Biochemist: How does a small protein grip a surface where acidic and basic side chains crowd together beside exposed aromatic rings? That is the problem posed by this nucleotidyltransferase from Cytophagales.

The target sequence is: MEYNRAILDIFAIFNSSSVNYLIVGGTAVAYYGYSRKSTNNAGKATNKPDLDFWYNPSYENYFKLLNALEQLGKDVTEYREDPSPDPKNSFFRLEFDDYTLDLLPRIKAPLKFNASFAKKNISQYEDIEIPFISLEDLIQDKETFPRQKDINDIEHLRKF

The starting 64-residue minibinder is: RIERQEDYFPPPELEKLREEFKKSGKGKKFFEALDKELEKSDNGWIDIKKLKKLLKKYDVDIDI

Here is the predicted structure of the unmutated complex.
């Protein structure tokens, strides 16, 4: 897979901040099946890729996540000063110029983060380790409450 | 900018509602509207305020 510099910076910063996370969603589908952009000639292409990271919603990892977001230029003061943080229910959506990053404390499948993390598939891009959800867990997540786009993804993943 | 969305309704709760529909036969229009909202979501999370509005709009009596 090819990554632009902005996306590589996310991986590098999450790694240097020791954030435990897994790439899920459409980026993981592309990793296992395709490396192609979704474009549409009838109008403006989808201009921003959507990145979905499933993060370990422990308190320890949550504050490491906040450190990483701060290094990415996001103001995290509100979250650091929250007297009652609830990482297990903290979904974050971050807008960047070239992409949108969603940080999920949970996915659809009834999987425990630490079990899925132990099964991760690490891709290496230069010196940067990129942790993907396992193919097995990705398919299970897509099979859980599937939408039509999830069914389509499963078909692609199973051909390989 | 960061948008923290603690009020999103997780997908497992939505599937529990769908199973009640299958048993009761009630709520066809509600589930059609819900499915349209879910197709807009990249990851299956839906704003709980939107879900509550759909429940009220289609007179579905479920506590969330």
């Amino acid at each position: 897979m090819e990554y632009n510099r902005a996306i590589l910076d996310i991986f590098a910063i999450f790694n240097s901040s020791s954030v435990n996370y897994l790439i899920v969603g459409g980026t993981a589908v592309a990793y296992y099946g395709y490396s192609r952009k979704s474009t549409n000639n009838a109008g403006k292409a989808t201009n921003k890729p959507d990145l979905d990271f499933w993060y370990n919603p422990s308190y320890e990892n949550y504050f490491k996540l906040l450190n990483a977001l701060e290094q990415l230029g996001k103001d995290v003061t509100e979250y650091r000063e929250d007297p009652s943080p609830d990482p297990k229910n903290s979904f974050f959506r971050l807008e960047f110029d070239d992409y949108t990053l969603d940080l999920l404390p949970r996915i659809k499948a009834p999987l425990k983060f630490n079990a899925s993390f132990a099964k991760k598939n690490i891709s290496q891009y230069e010196d940067i380790e990129i942790p993907f959800i396992s193919l097995e867990d990705l398919i299970q997540d897509k099979e859980t409450f599937p939408r039509q786009k999830d069914i389509n993804d499963i078909e692609h993943l199973r051909k390989f | 900018r960061i948008e923290r969305q603690e009020d999103y309704f997780p997908p497992p709760e939505l599937e529990k509602l769908r199973e009640e529909f299958k048993k009761s036969g009630k709520g066809k229009k509600f589930f059609e509207a819900l499915d349209k909202e879910l197709e807009k979501s990249d990851n299956g999370w839906i704003d709980i305020k939107k879900l509550k509005k759909l429940l009220k709009k289609y007179d579905v009596d479920i506590d969330i």

Structural biologist: All the structures and changes in binding here are predictions, not measurements. The starting binder has no reliable placement on the target.

Biochemist: What do the binder mutations E39D and S41H do?

Structural biologist: E39 in helix 2 and S41 in the following loop have no dependable contacts to compare. The mutant outperforms the start in silico and becomes the running best. D39 forms a salt bridge with target R147 and lies against K149, making a backbone hydrogen bond there. H41 packs against and hydrogen-bonds to target R93, with backbone bonds to R147 and K149. Either mutation could be what settles the binder among these basic residues.

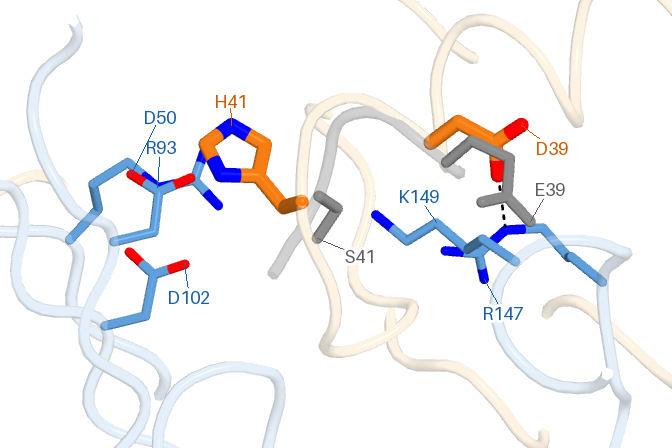
E39D and S41H near target D50, R93, R147 and K149, with the old binder laid onto the new pose; old side chains are gray, new ones orange and target residues blue. Each close-up shows one of several predicted models, with close polar atoms joined by dashes; the text counts only contacts that most of the models share.

Biochemist: What about L38F, D39H and N43Y?

Structural biologist: L38, in helix 2, rests on target R147 and makes a backbone hydrogen bond to it, beside the D39 bridge. Loop residue N43 hydrogen-bonds to target D52 and D102 and touches L104. The mutant underperforms badly in silico, with no credible pose. Added bulk and lost polar pairing are both plausible causes.

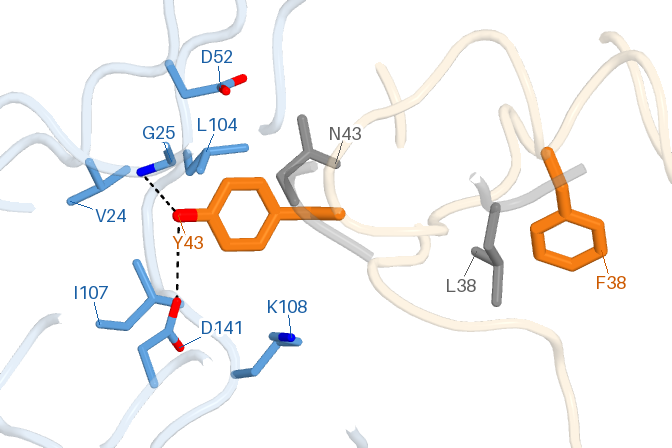
N43Y and L38F with target D52, L104, I107 and K108.

Biochemist: And N43K with W45Y?

Structural biologist: N43 holds those target aspartates, while loop residue W45 lies against target F91, P105 and R106. This pair underperforms by a wide margin and cannot be placed reliably. Lysine might seem suited to acids, but it may be too long, or tyrosine too small to replace tryptophan.

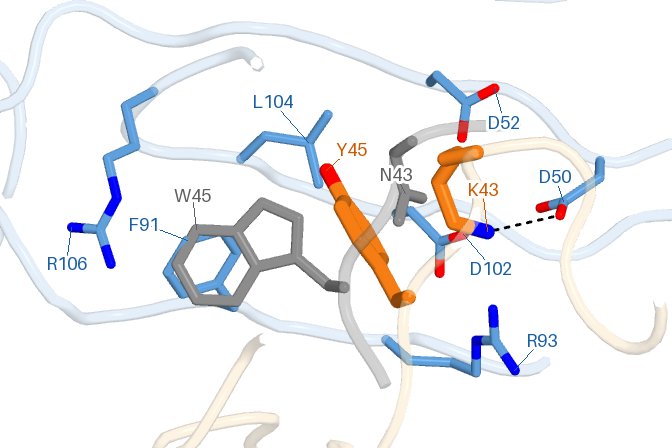
N43K and W45Y with target D52, F91, D102 and R106.

Biochemist: How do L38Q and D39M fare?

Structural biologist: Both old residues engage target R147, and the mutant underperforms. Q38 keeps leucine's contacts, and M39 touches R147 but cannot form the salt bridge. That loss may outweigh a new bridge from binder D42 to target K142.

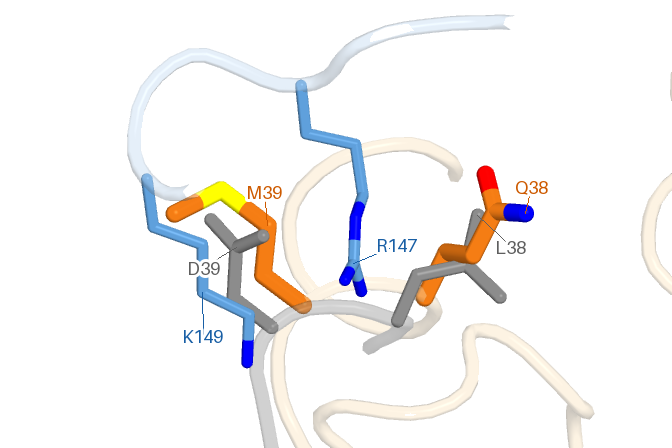
D39M and L38Q with target R147 and K149.

Biochemist: What happens with Y8F alone?

Structural biologist: Y8, in the binder's opening loop, sits against target F91 and R93. In silico, Y8F outperforms the running best and is kept. F8 has the same partners, and binder P11 now reaches target F145. The ring apparently does the work, and the hydroxyl may be costly to strip of water.

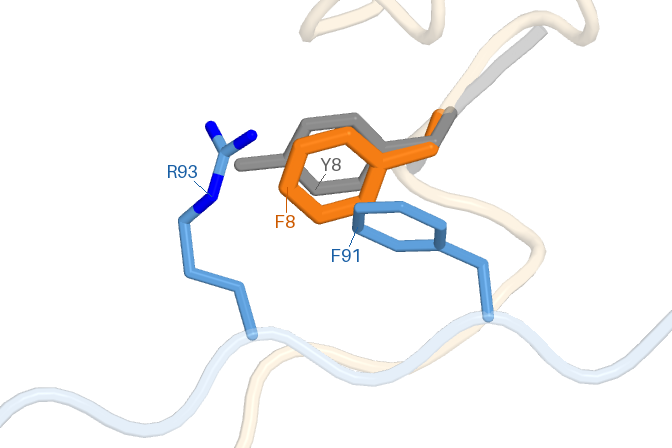
Y8F with target F91 and R93.

Biochemist: And E15D?

Structural biologist: E15, in helix 1, leans on target F145. The mutant underperforms sharply. D15 still touches F145, but binder P11 loses target K108 and F145, and binder H41 loses its backbone bond to target R147. The shorter side chain may force the binder to shift.

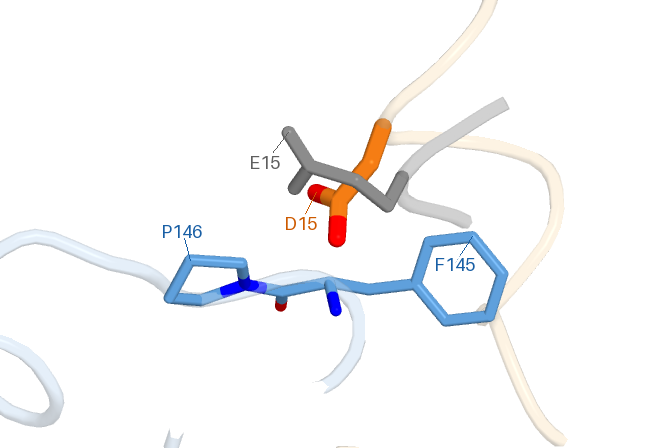
E15D with target F145 and P146, the old binder laid onto the new pose.

Biochemist: What of P12T, D35N and L38I?

Structural biologist: P12, in helix 1, only grazes target R106 and F145, while D35 and L38 in helix 2 contact target R147. The combination greatly underperforms, leaving no trustworthy pose. Branching close to the backbone may suit these helices poorly, but no single cause is isolated.

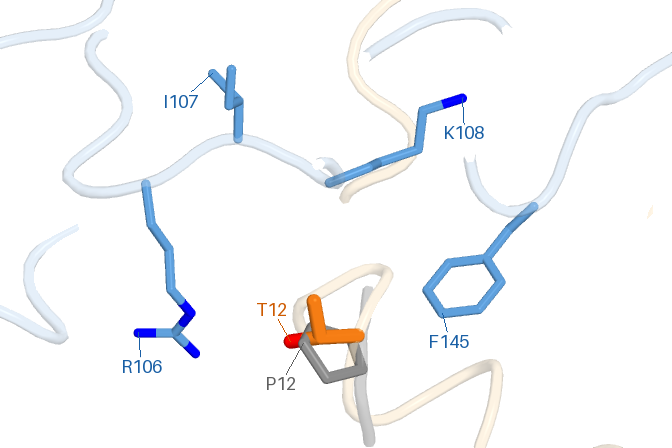
P12T with target R106, K108 and F145.

Biochemist: Suppose the mutations are Q5S, E15Y and H41D?

Structural biologist: Loop residue Q5 runs along target N89, S90 and F91, pairing backbones with F91. E15 touches target F145, and H41 now hydrogen-bonds to target D50 as well as R93. The mutant underperforms heavily and has no dependable placement. Repulsion between D41 and target D50 is one possibility.

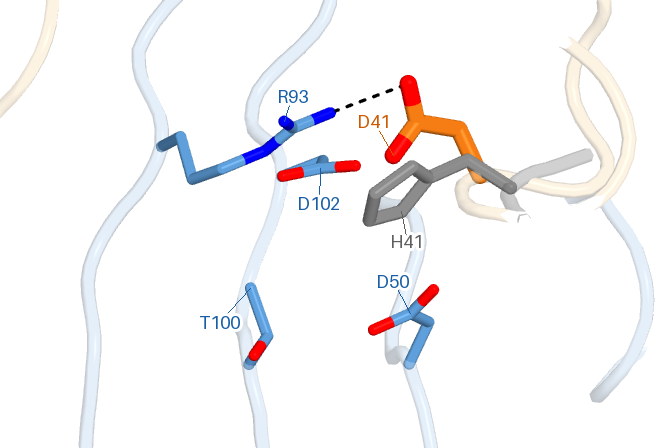
H41D with target D50, R93 and D102.

Biochemist: What about F8Y with L38E?

Structural biologist: F8 meets target F91 and R93, and L38 meets target R147. This one underperforms severely, without a convincing pose. Restoring the hydroxyl undoes an earlier gain, and glutamate may be a poor substitute for leucine's nonpolar surface, even beside arginine.

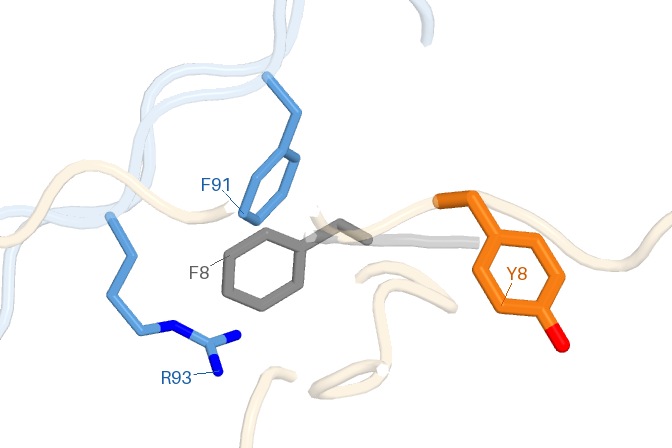
F8Y with target F91 and R93, the mutant laid onto the earlier design's pose.

Biochemist: How about D42E and N43M?

Structural biologist: Loop residue D42 bonds to the backbone of target G26 and bridges to K149, though it sits near acidic D52. N43 bonds to target D52 and D102. Together the mutations underperform in silico. E42 finds salt bridges to target R36 and K142, while M43 nestles against target V24, D52 and L104. These gains probably fail to repay the lost hydrogen bonds.

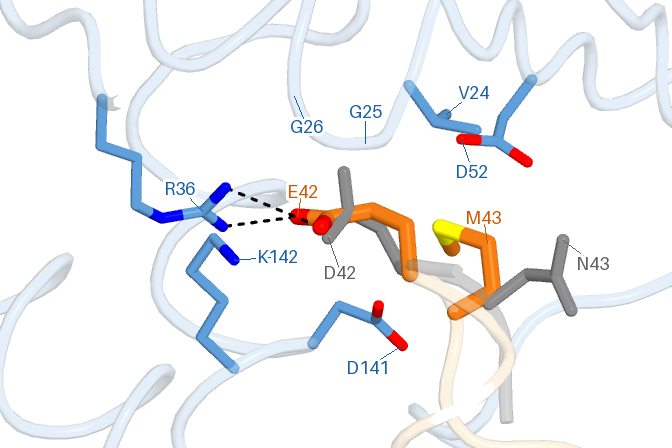
D42E and N43M with target V24, R36, D52 and K142.

Biochemist: And L38R by itself?

Structural biologist: It replaces the leucine lying on target R147, and it underperforms. R38 keeps that contact and adds packing and a hydrogen bond with target F145, but brings positive charge close to target K108 and R147. Repulsion likely outweighs the additions.

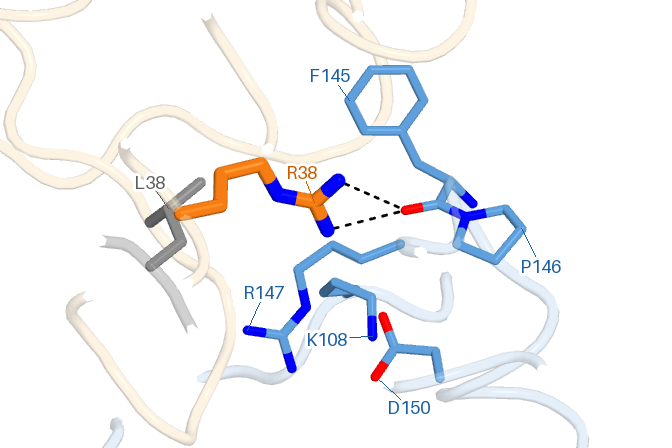
L38R with target K108, F145 and R147.

Biochemist: What do E15M, L38Q and W45Y give?

Structural biologist: The old residues touch target F145, R147 and the patch around F91, respectively. The mutant underperforms by a long way, and its position is unresolved. Both mutants containing W45Y lose their pose, which casts suspicion on that mutation without isolating it.

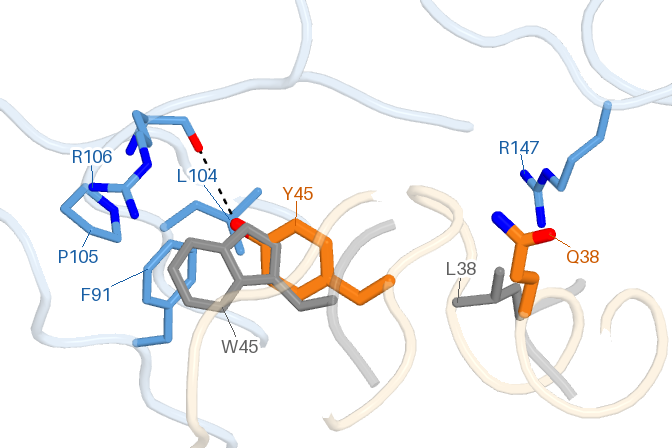
W45Y and L38Q with target F91, P105, R106 and R147.

Biochemist: And E6K with P12E?

Structural biologist: Loop residue E6 has no lasting target contact, and P12 just brushes target R106 and F145. The pair outperforms in silico, so both carry forward. E12 forms a salt bridge with R106 and packs against F145, although binder P11 lets go of that ring. The bridge is the likelier explanation, since K6 finds no steady partner.

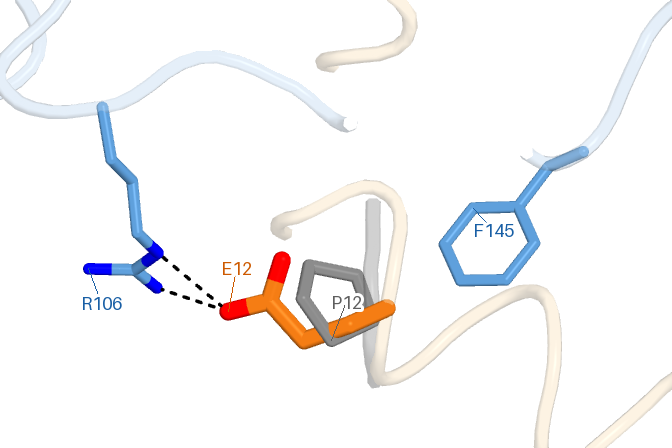
P12E with target R106 and F145.

Biochemist: What follows from R1K, Q5S and E12P?

Structural biologist: At the binder's tip, R1 pairs backbones with target E95. Q5 now hydrogen-bonds to target S90, and E12 bridges to target R106. The mutant underperforms. K1 and S5 preserve the backbone pairing, but the S90 bonds and R106 bridge disappear, and either loss could matter.

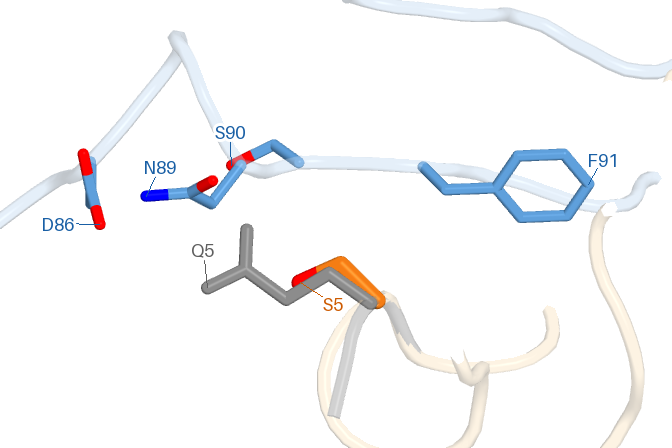
Q5S with target N89, S90 and F91.

Biochemist: How do E12D and L38V compare?

Structural biologist: E12 contacts target R106 and F145, and L38 contacts target R147. In silico, the mutant underperforms drastically. D12 keeps the bridge but loses F145, and V38 has no steady contact, though binder D35 gains a bridge to R147. Both replacements seem too short to pack properly.

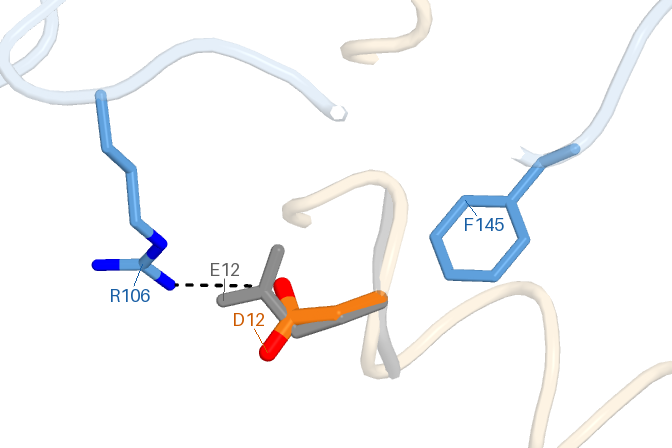
E12D with target R106 and F145.

Biochemist: What about R4N, F8W and D42E?

Structural biologist: Loop residue R4 bridges to target E78 and touches Y79. F8 lies on target F91 and R93, and D42 engages target G25, G26 and K149. The mutant roughly ties with the running best and is not kept. W8 retains the ring contacts, N4 has no steady partner, E42 loses the glycine contacts, and binder Q5 releases target F91. The contacts do not explain why these losses cost so little.

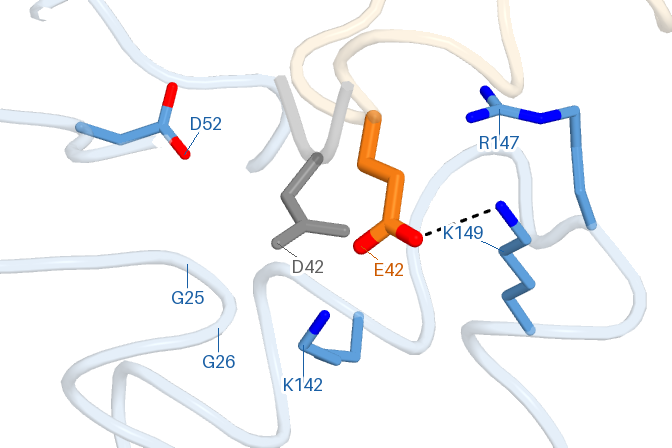
D42E with target G25, G26 and K149.

Biochemist: And R4N with F9L and K29E?

Structural biologist: R4 again starts on target E78 and Y79, while F9 in the loop and K29 in helix 2 have no persistent partners. This mutant outperforms the running best in silico and replaces it. N4 hydrogen-bonds to target Y79 and touches F92. Binder D42 gains a bridge to target K142, while binder H41 loses its bonds to target D50 and R147. L9 and E29 make no steady contacts but could act indirectly, so N4 cannot take sole credit.

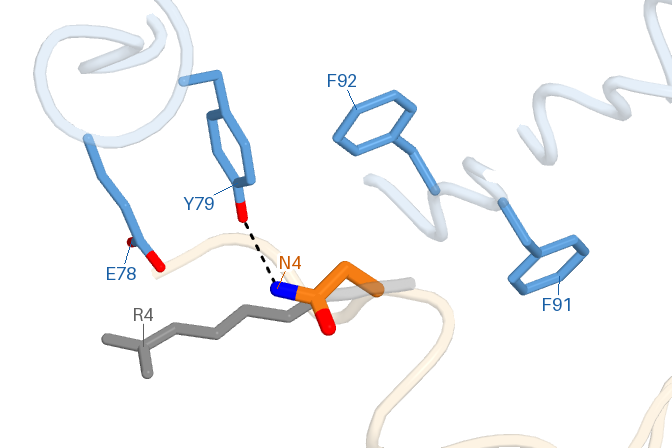
R4N with target E78, Y79 and F92.

Biochemist: What do F8Y and E12P do together?

Structural biologist: F8 rests on target F91 and R93, and E12 on target R106 and F145. The mutant underperforms by a large margin. Y8 adds a hydrogen bond to R93, but P12 cannot bridge to R106, and binder D42 loses target K142. The extra bond apparently does not compensate.

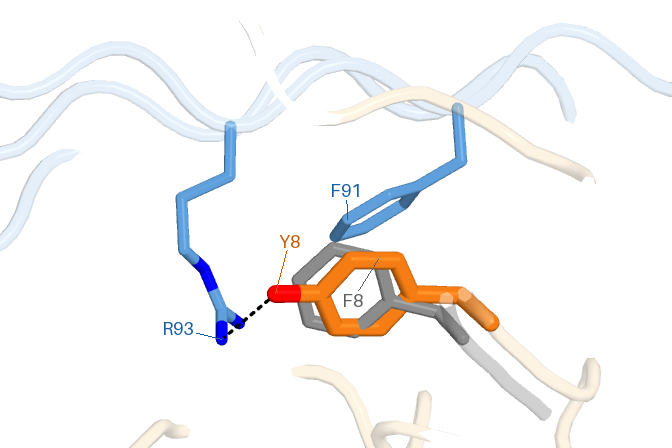
F8Y with target F91 and R93.

Biochemist: And K40Y, H41Q and W45I?

Structural biologist: K40, in helix 2, skims target D50. H41 holds target R93, and W45 covers target F91, P105 and R106. The mutant strongly underperforms in silico, with no reliable pose. Removing the histidine and tryptophan rings may take away important flat packing surfaces.

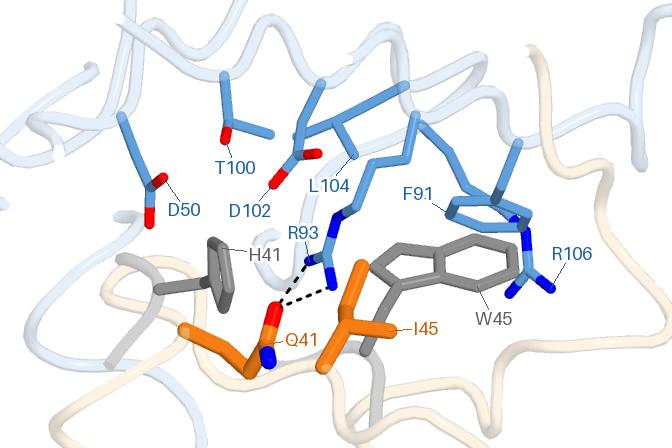
H41Q and W45I with target D50, F91, R93 and R106.

Biochemist: Which design is best overall?

Structural biologist: The one carrying R4N, E6K, Y8F, F9L, P12E, K29E, E39D and S41H. It far outperforms the start in silico, and its interface is confidently predicted.

Its sequence is: RIENQKDFLPPEELEKLREEFKKSGKGKEFFEALDKELDKHDNGWIDIKKLKKLLKKYDVDIDI

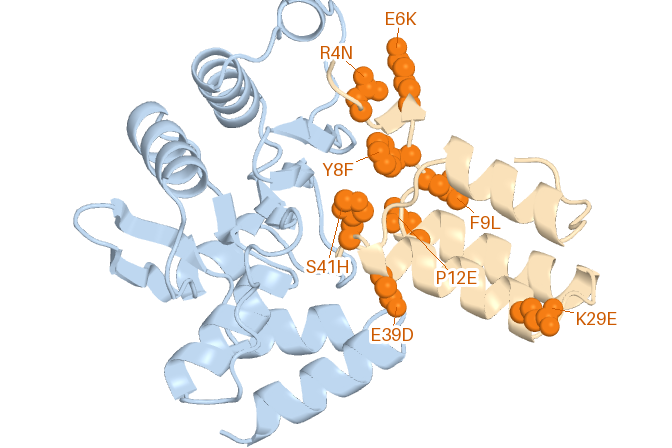
The final complex, with the target pale blue, the binder pale orange and side chains that differ from the start as orange spheres.

Biochemist: So what does this target want from a binder?

Structural biologist: The predictions favor an extended opening segment, with binder E3 and Q5 pairing backbones with target R93 and F91, and binder I2 tucked against target Y79, F92 and L94. At binder position 8 they prefer phenylalanine to tyrosine.

They also favor acids of suitable reach: glutamate at 12 for target R106 and F145, glutamate at 15 for F145, and aspartate at 39 for target R147, with leucine at 38 lying along that arginine. In the binder's following loop, they favor H41 on target R93, D42 by target G26 and K142, N43 bonded to target D52 and D102, and W45 over target F91, P105 and R106, although those preferences come from combined mutations.

For predicted binding, avoid shortening binder position 15 or putting positive charge at 38. More tentatively, avoid shortening 12 or 38, shrinking W45, or trading the loop's hydrogen bonds for bulk.